Changing a minibinder against an OmpR/PhoB-type domain protein

The target is an OmpR/PhoB-type domain-containing protein from Pirellulaceae, possibly one domain of it: MAQRSILIIESARGPLQAVAQNLQQTGCQVYSAQDSRDGLQKAMEFVPDVVVLSRELNDDDALDLCRSIMRNVGGETAPAILIAPTGADLSGIDDPSHDSRLAESLALDLLAQCVKTLTFRARQTHDSQSVLECHGVRLDPRFAVAEMDGVRLELTPTEFRLLQALLSRPGHVLTRNELERATGPHGKANPSESASESASRTRRIDVHIKSIRSKLNHKSVLIETVRSVGYRFREPAWNINSTR

The starting binder has 71 residues and is the first working design: SFFFGISPLPPPSFALLAQMTDEEAEEQLEEEREIVAEGLKQLGQEPELAEKVAEQLAEDRRDKLAEYKAQ

Predicted complex (target, then binder):
């Protein structure tokens, strides 16, 4: 399985060494570049999932570099590009009345987490493994094709995304809120929404699950309701062939 | 938690976006732009630069979707 890869572009004495260390400790492959030319060359060579730019680069140079990377690197998804904060941007975190090393660590952990969550790599960089299949239900997200026992399933885009979420982790319960986030912009919760509005959003998930179950016909039982929590796709029963 | 409320799935493939109406696909792309812009701002990026980066990513996604549909 491909490890997540990060390219950090900063001057030799830039502030991002702590970010690089944090990312390496989380298992990421980290590459470094010291200027825009080296950065572009390494982006083309290593095809990173995320590129982190030091703000010390001139803003115009940074934008030109972003354009060059997006033009020359990646296929269906370009790498996510982040501009790292400067020391001045972290000044409130450096307040002596607070634990400044803890505040810096939290800011860098947040950056590392954003880098991981903004990458598209988990599903795209494993295209040979991006096909999801369990109990004869098969999805190919690259081509938006769904099949059951070799026969095409006609899913709406929303149904496809929900089934994809369930099949991505067979046996794991996904909450209705998690499933809503998988359906795209119309699943976004409003912080000020009433309990009635929230219940209406979650009922829409139930309607979509019912529709998917109907289309699975005799395999509808594979989508299991976990009362009060959400839904899961039944885990694979297959272990026996691994003994070859 | 430091999460940005990002979807548990990667963005839809161009094949799935092509099955949406033009309005639905644009809504999806605009939401992705907003998530990236807000995430960068929460990380302390200057708001104007965060918006520029997010817009560049969204425009690249739009261009590639158009290329996909033309095939």

At the starting site, the binder's proline-rich opening loop and first helix lie against target residues that include Pro157, Phe160, Arg161, Gln164, Ala165, Arg181 and Ala182. Its second helix reaches the target's Pro185 and Cys114, and its third meets the target's Leu63 and Ile83. All structures and outcomes here are computed rather than measured, reflecting how a model judges each variant's interface.

1. Binder Leu49, in the third helix, rests against target Ile83. What happens with phenylalanine in place of Leu49? Prediction: essentially no difference. The ring meets the same isoleucine, so either hydrophobic side chain seems to serve, and the working design keeps leucine.

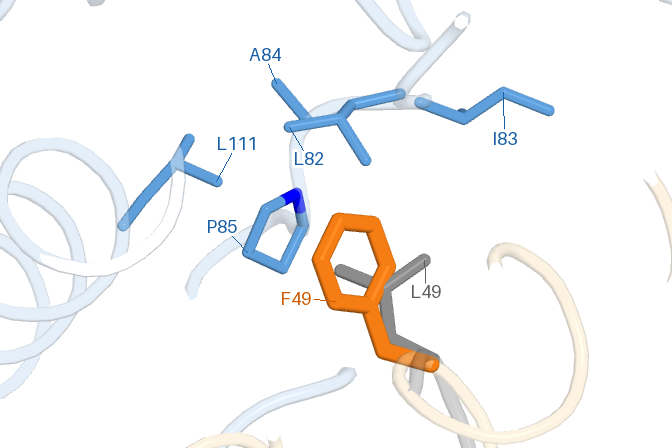
Phenylalanine (orange) in place of binder Leu49 (gray), with target residues including Ile83, Pro85 and Leu111 in blue. These views use one predicted model apiece and draw its polar contacts as dashes; some don't hold up in repeat predictions, and the text doesn't count them.

2. Binder Glu31, in the second helix, touches target Pro185, while binder Gln56, in the third, touches target Leu63. How does a variant fare with lysine in place of Glu31 and isoleucine in place of Gln56? Prediction: it comes out behind and is set aside. The model cannot place it reliably, and the loss cannot be assigned to either the charge reversal or the added hydrophobicity alone.

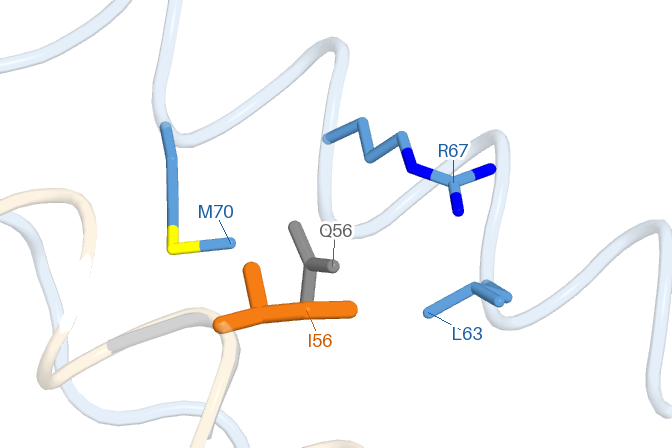
Isoleucine in place of binder Gln56, overlaid on the earlier pose beside target Leu63, Arg67 and Met70.

3. In the opening loop, binder Ile6 only grazes target Arg181. What does glycine in place of Ile6 do? Prediction: the calculation favors it, and Gly6 joins the working design. The binder shifts, and the glycine backbone forms a hydrogen bond with that arginine. Glycine's flexibility may let the loop bring its backbone within reach.

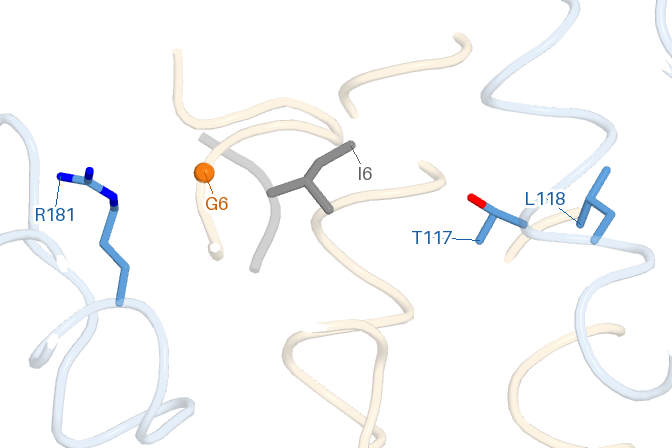
Glycine in place of binder Ile6, with target Thr117, Leu118 and Arg181.

4. Binder Gln19, in the first helix, hydrogen-bonds to the backbone of target Ala144. What follows from valine in place of Gln19? Prediction: a large loss, with no dependable bound arrangement, so glutamine stays. Valine's short side chain cannot supply that bond, and its branching near the backbone may also suit the helix poorly.

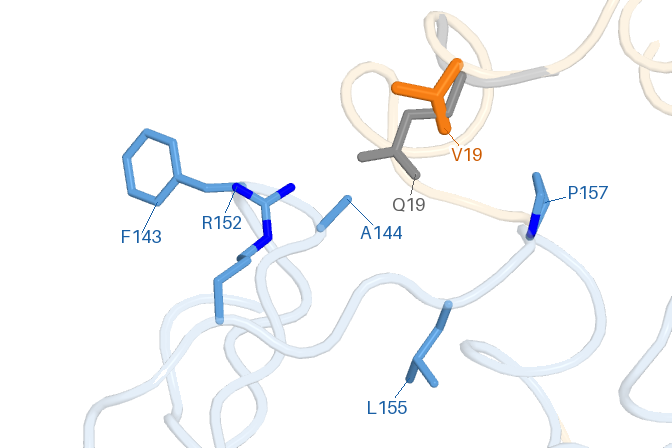
Valine in place of binder Gln19, overlaid on the earlier pose near target Phe143, Ala144 and Pro157.

5. Binder Leu43, in the second helix, now lies against target Pro85 and Cys114. How does methionine in place of Leu43 compare? Prediction: about level, and leucine is retained. In a shifted pose, methionine meets target Leu23, Thr26, Leu111 and Val115. Binder Phe4 picks up target Val115, Leu118 and Thr119, while binder Gln45 loses its hydrogen bond to the backbone of target Ile83. These exchanges may cancel out.

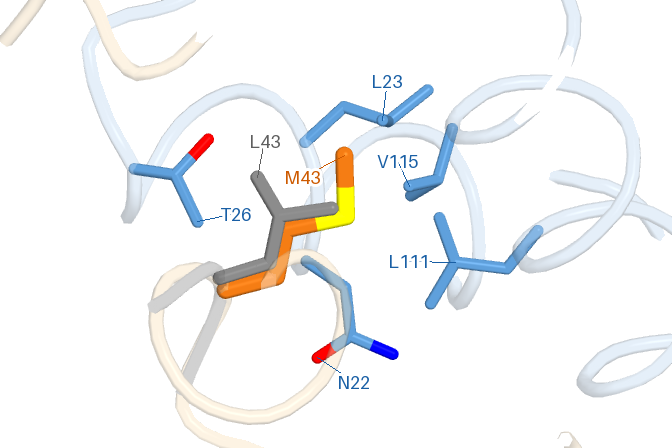
Methionine in place of binder Leu43, with target Leu23, Thr26, Leu111 and Val115.

6. Binder Leu9, in the opening loop, nestles among target Arg161, Gln164, Ala165 and Ala182. What is the effect of tyrosine in place of Leu9? Prediction: strongly negative, and the change is dropped. No trustworthy pose emerges, but a hollow lined by alanines and the stems of longer side chains plausibly lacks room for a hydroxyl-bearing ring.

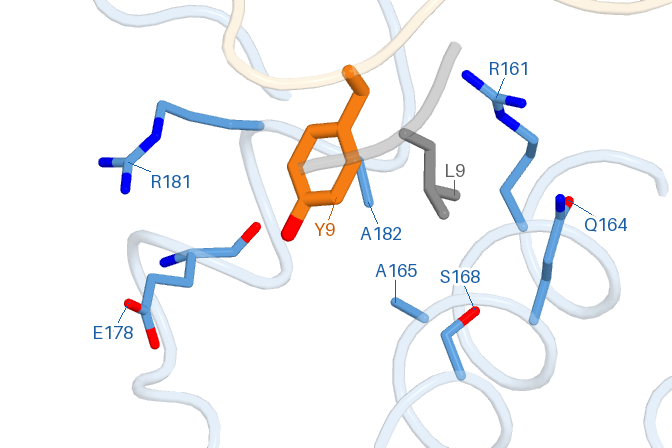
Tyrosine in place of binder Leu9, overlaid on the earlier pose among target Arg161, Gln164, Ala165 and Ala182.

7. Binder Glu31 currently touches target Pro185 and Lys188. What about tyrosine in place of Glu31? Prediction: a gain, and Tyr31 is carried forward. Tyrosine keeps both neighbors and adds target Gly184, perhaps because a flat ring covers this glycine-proline stretch well. The binder also moves, losing hydrogen bonds from its Glu27 to target His186 and from its Gln45 to the backbone of target Ile83, so the ring's contacts may be only part of the explanation.

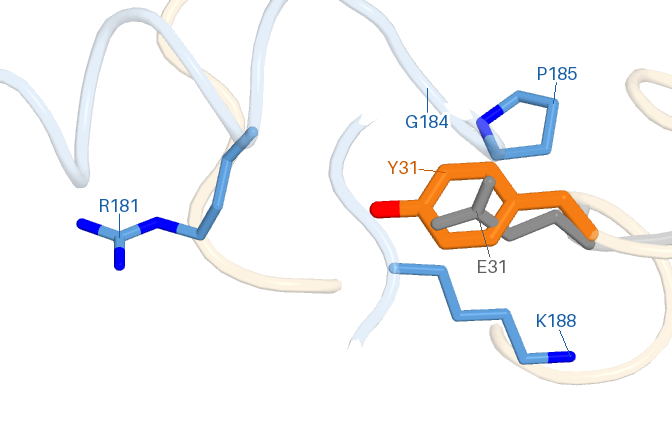
Tyrosine in place of binder Glu31, with target Gly184, Pro185 and Lys188.

8. Binder Leu9 occupies the hollow by target Ala165 and Ala182, and binder Tyr31 covers target Gly184, Pro185 and Lys188. What results from glycine in place of Leu9 together with asparagine in place of Tyr31? Prediction: the variant falls far behind, its placement is uncertain, and neither change is kept. Emptying the hollow is a plausible cause, though the ring is removed at the same time.

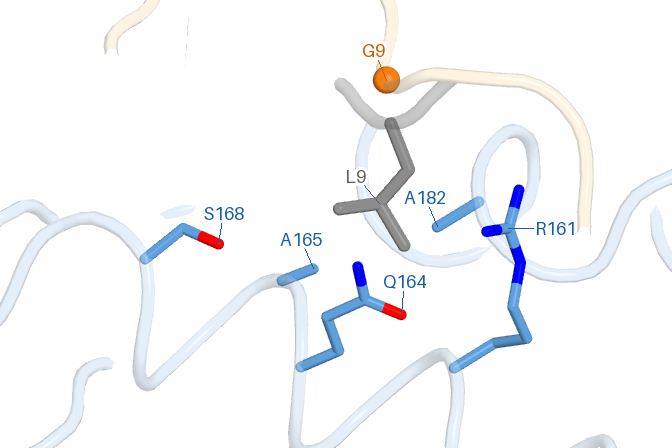
Glycine in place of binder Leu9, overlaid on the earlier pose among target Arg161, Gln164, Ala165 and Ala182.

9. Binder Gly44, in the loop between the second and third helices, has no lasting contact with the target. What happens with serine in place of Gly44? Prediction: it is heavily disfavored, with no reliable pose, and glycine remains. Contacts do not explain this. The turn may need backbone angles that glycine adopts more easily than other residues.

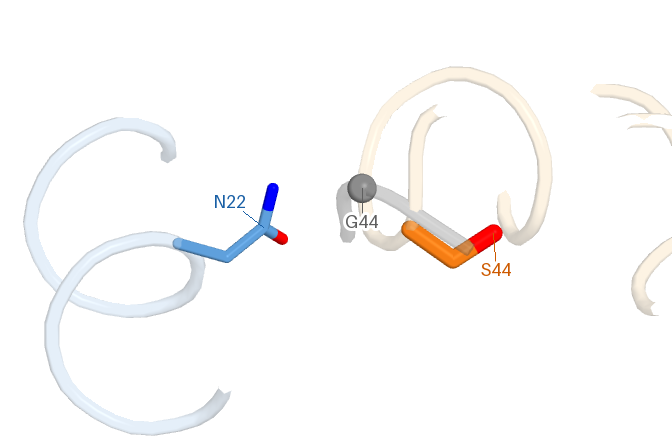
Serine in place of binder Gly44, overlaid on the earlier pose with target Asn22.

10. Binder Val53, in the third helix, sits against target Ala112. How does serine in place of Val53 fare? Prediction: a large loss, so valine stays. The model finds no convincing way to seat the variant. A small polar side chain probably gives up hydrophobic packing, whether against the target or between the binder's own helices.

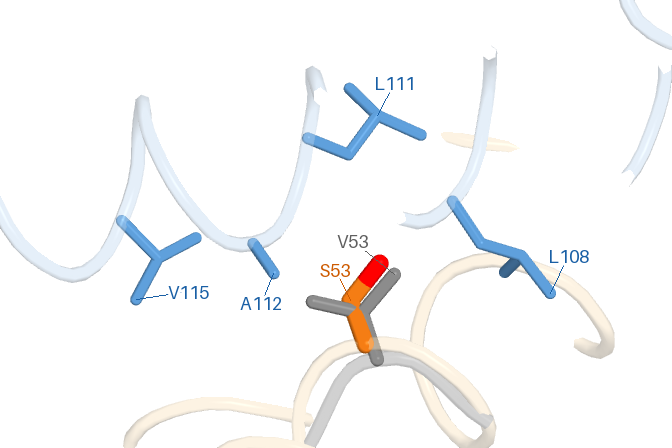
Serine in place of binder Val53, overlaid on the earlier pose near target Leu111, Ala112 and Val115.

11. Binder Gln19 still bonds to the backbone of target Ala144. What does glycine in place of Gln19 do? Prediction: the effect is negative, and the working design is unaltered. The binder shifts, leaving glycine in only faint contact with target Pro157. Both glycine and valine remove the side-chain hydrogen bond, which supports the inference that it matters.

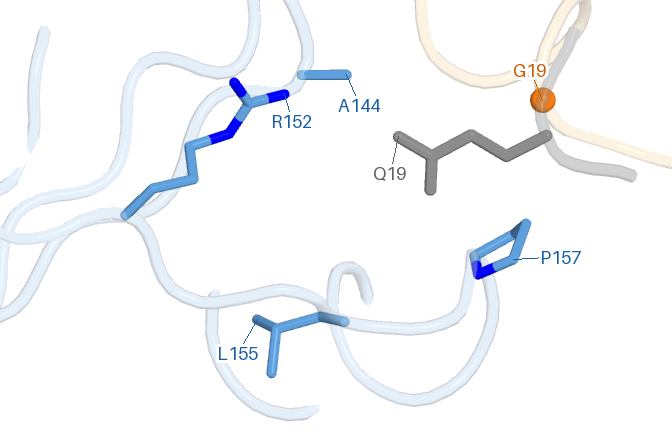
Glycine in place of binder Gln19, with target Ala144, Leu155 and Pro157.

12. Binder Ile35, in the second helix, has no consistent target partner, and binder Gln56 now just brushes target Asp109. What comes of glutamate in place of Ile35 plus isoleucine in place of Gln56? Prediction: the pair comes out ahead, and both enter the working design. Neither new residue holds a steady contact in the shifted pose, and binder Pro8 loses touch with target Glu178, so the contacts leave the gain unexplained. Ile56 also appears in variant 2, which casts suspicion on the binder's Lys31 there, although the backgrounds differ.

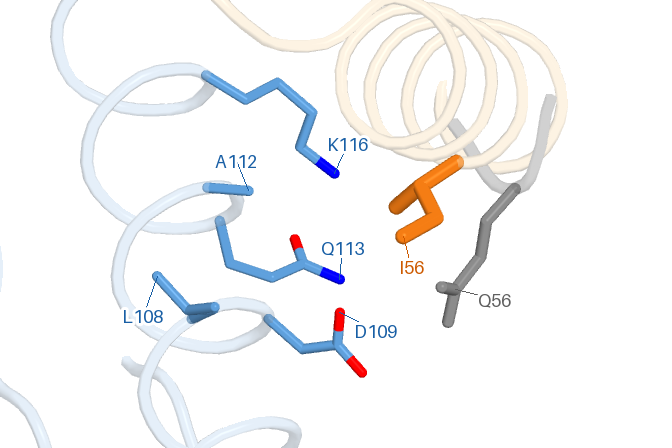
Isoleucine in place of binder Gln56, with target Asp109, Ala112 and Gln113.

13. The backbone of binder Pro10, in the opening loop, hydrogen-bonds to target Arg161. How does asparagine in place of Pro10 compare? Prediction: far behind, without a credible bound pose, so proline is kept. Asparagine has the same backbone carbonyl to offer, which suggests that proline's contribution is the rigidity that holds this group in position.

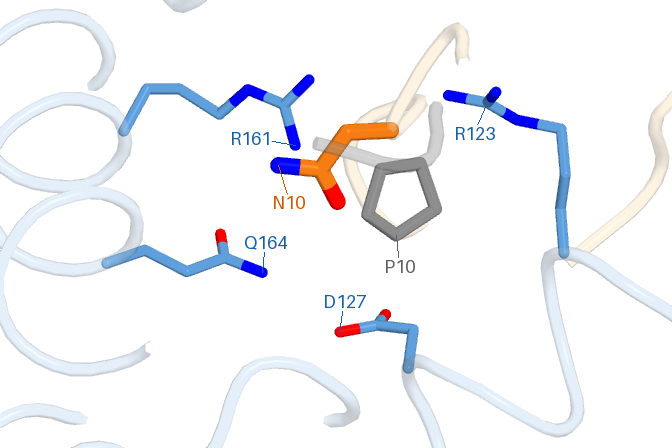
Asparagine in place of binder Pro10, overlaid on the earlier pose near target Asp127, Arg161 and Gln164.

14. Binder Leu9 still contacts target Arg161, Gln164, Ala165 and Ala182. What about valine in place of Leu9? Prediction: roughly neutral, and leucine stays. Valine loses the arginine but keeps the other neighbors, while binder Pro8 gains contact with target Ala165 and Glu178. A smaller aliphatic group seems adequate, perhaps because the adjacent proline compensates.

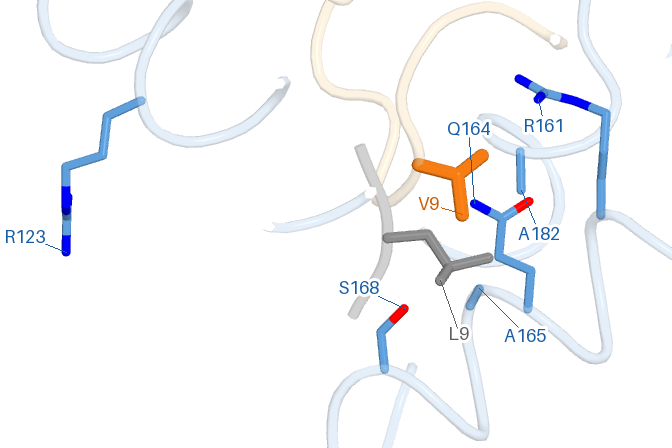
Valine in place of binder Leu9, with target Arg161, Gln164, Ala165 and Ala182.

15. Binder Leu57, in the third helix, makes no persistent contact with the target. What is the effect of phenylalanine in place of Leu57? Prediction: positive, and the working design takes Phe57. The ring reaches target Met70, whose flexible, sulfur-containing side chain is a good partner for nonpolar groups. Greater reach is a likely reason.

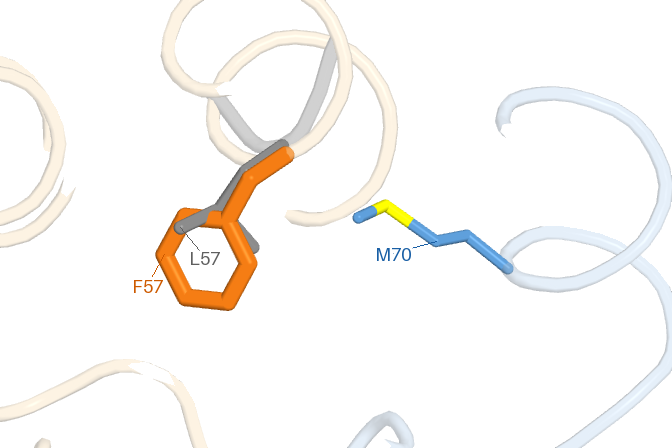
Phenylalanine in place of binder Leu57, beside target Met70.

16. With binder Phe57 resting on target Met70, what follows from lysine in place of Phe57? Prediction: a gain, and Lys57 is adopted. Lysine also lies against the methionine, presumably through its hydrocarbon stem, and binder Phe14 gains contact with target Gly75. Reach thus seems to matter more than aromaticity, though the shared contact does not explain lysine's advantage.

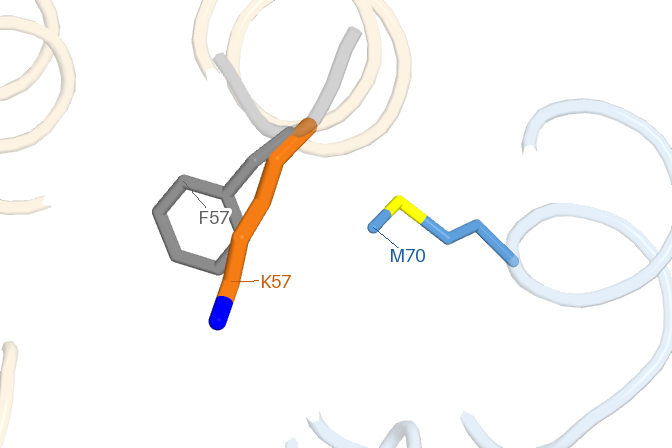
Lysine in place of binder Phe57, beside target Met70.

17. Binder Tyr31 lies over target Gly184, Pro185 and Lys188. What happens with aspartate in place of Tyr31? Prediction: no appreciable difference, so tyrosine remains. Aspartate keeps the proline contact and forms a salt bridge with the lysine, while binder Ser7 loses its hydrogen bond to the backbone of target Arg181. Charge pairing may offset the lost bond and ring surface.

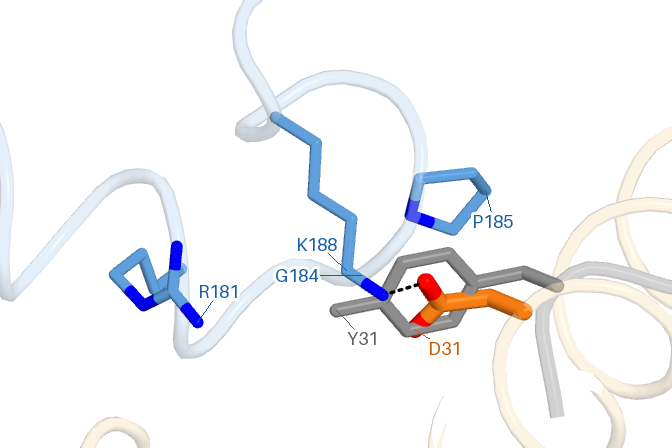
Aspartate in place of binder Tyr31, with target Gly184, Pro185 and Lys188.

The best design overall is variant 16, which carries Gly6, Tyr31, Glu35, Ile56 and Lys57 and comes out far ahead of the start in the prediction: SFFFGGSPLPPPSFALLAQMTDEEAEEQLEYEREEVAEGLKQLGQEPELAEKVAEIKAEDRRDKLAEYKAQ

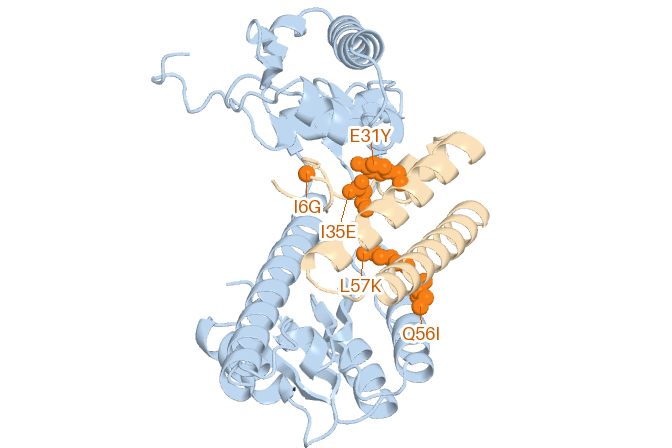
The final complex, with the target pale blue, the binder pale orange and side chains that differ from the start as orange spheres.

In this confidently modelled complex, the binder's opening loop and first helix form an extensive part of the interface. There the predictions favor glycine at position 6, leucine or valine at 9, proline at 10, and glutamine at 19 to bond with the backbone of target Ala144. Binder Leu16 also sits against target Pro157 and Phe160, though no variant tests it.

In the second helix, the predictions favor tyrosine or aspartate at position 31, near target Pro185 and Lys188. Acidic neighbors appear to suit that lysine, which pairs with binder Glu34 and Glu35 in the final model. Leucine or methionine serves at 43. In the third helix, the preference is for nonpolar surface: leucine or phenylalanine at 49 and valine at 53 by target Ile83, and a long side chain at 57, preferably lysine, against target Met70. Binder Ile56 ends up against target Leu63, Cys66 and Arg67, but its predicted gain is seen only together with Glu35.

The calculations argue against tyrosine at binder position 9, asparagine at 10, valine or glycine at 19, and serine at 53. They also favor keeping the binder's Gly44, a reminder that a residue can matter to predicted binding without a steady contact of its own.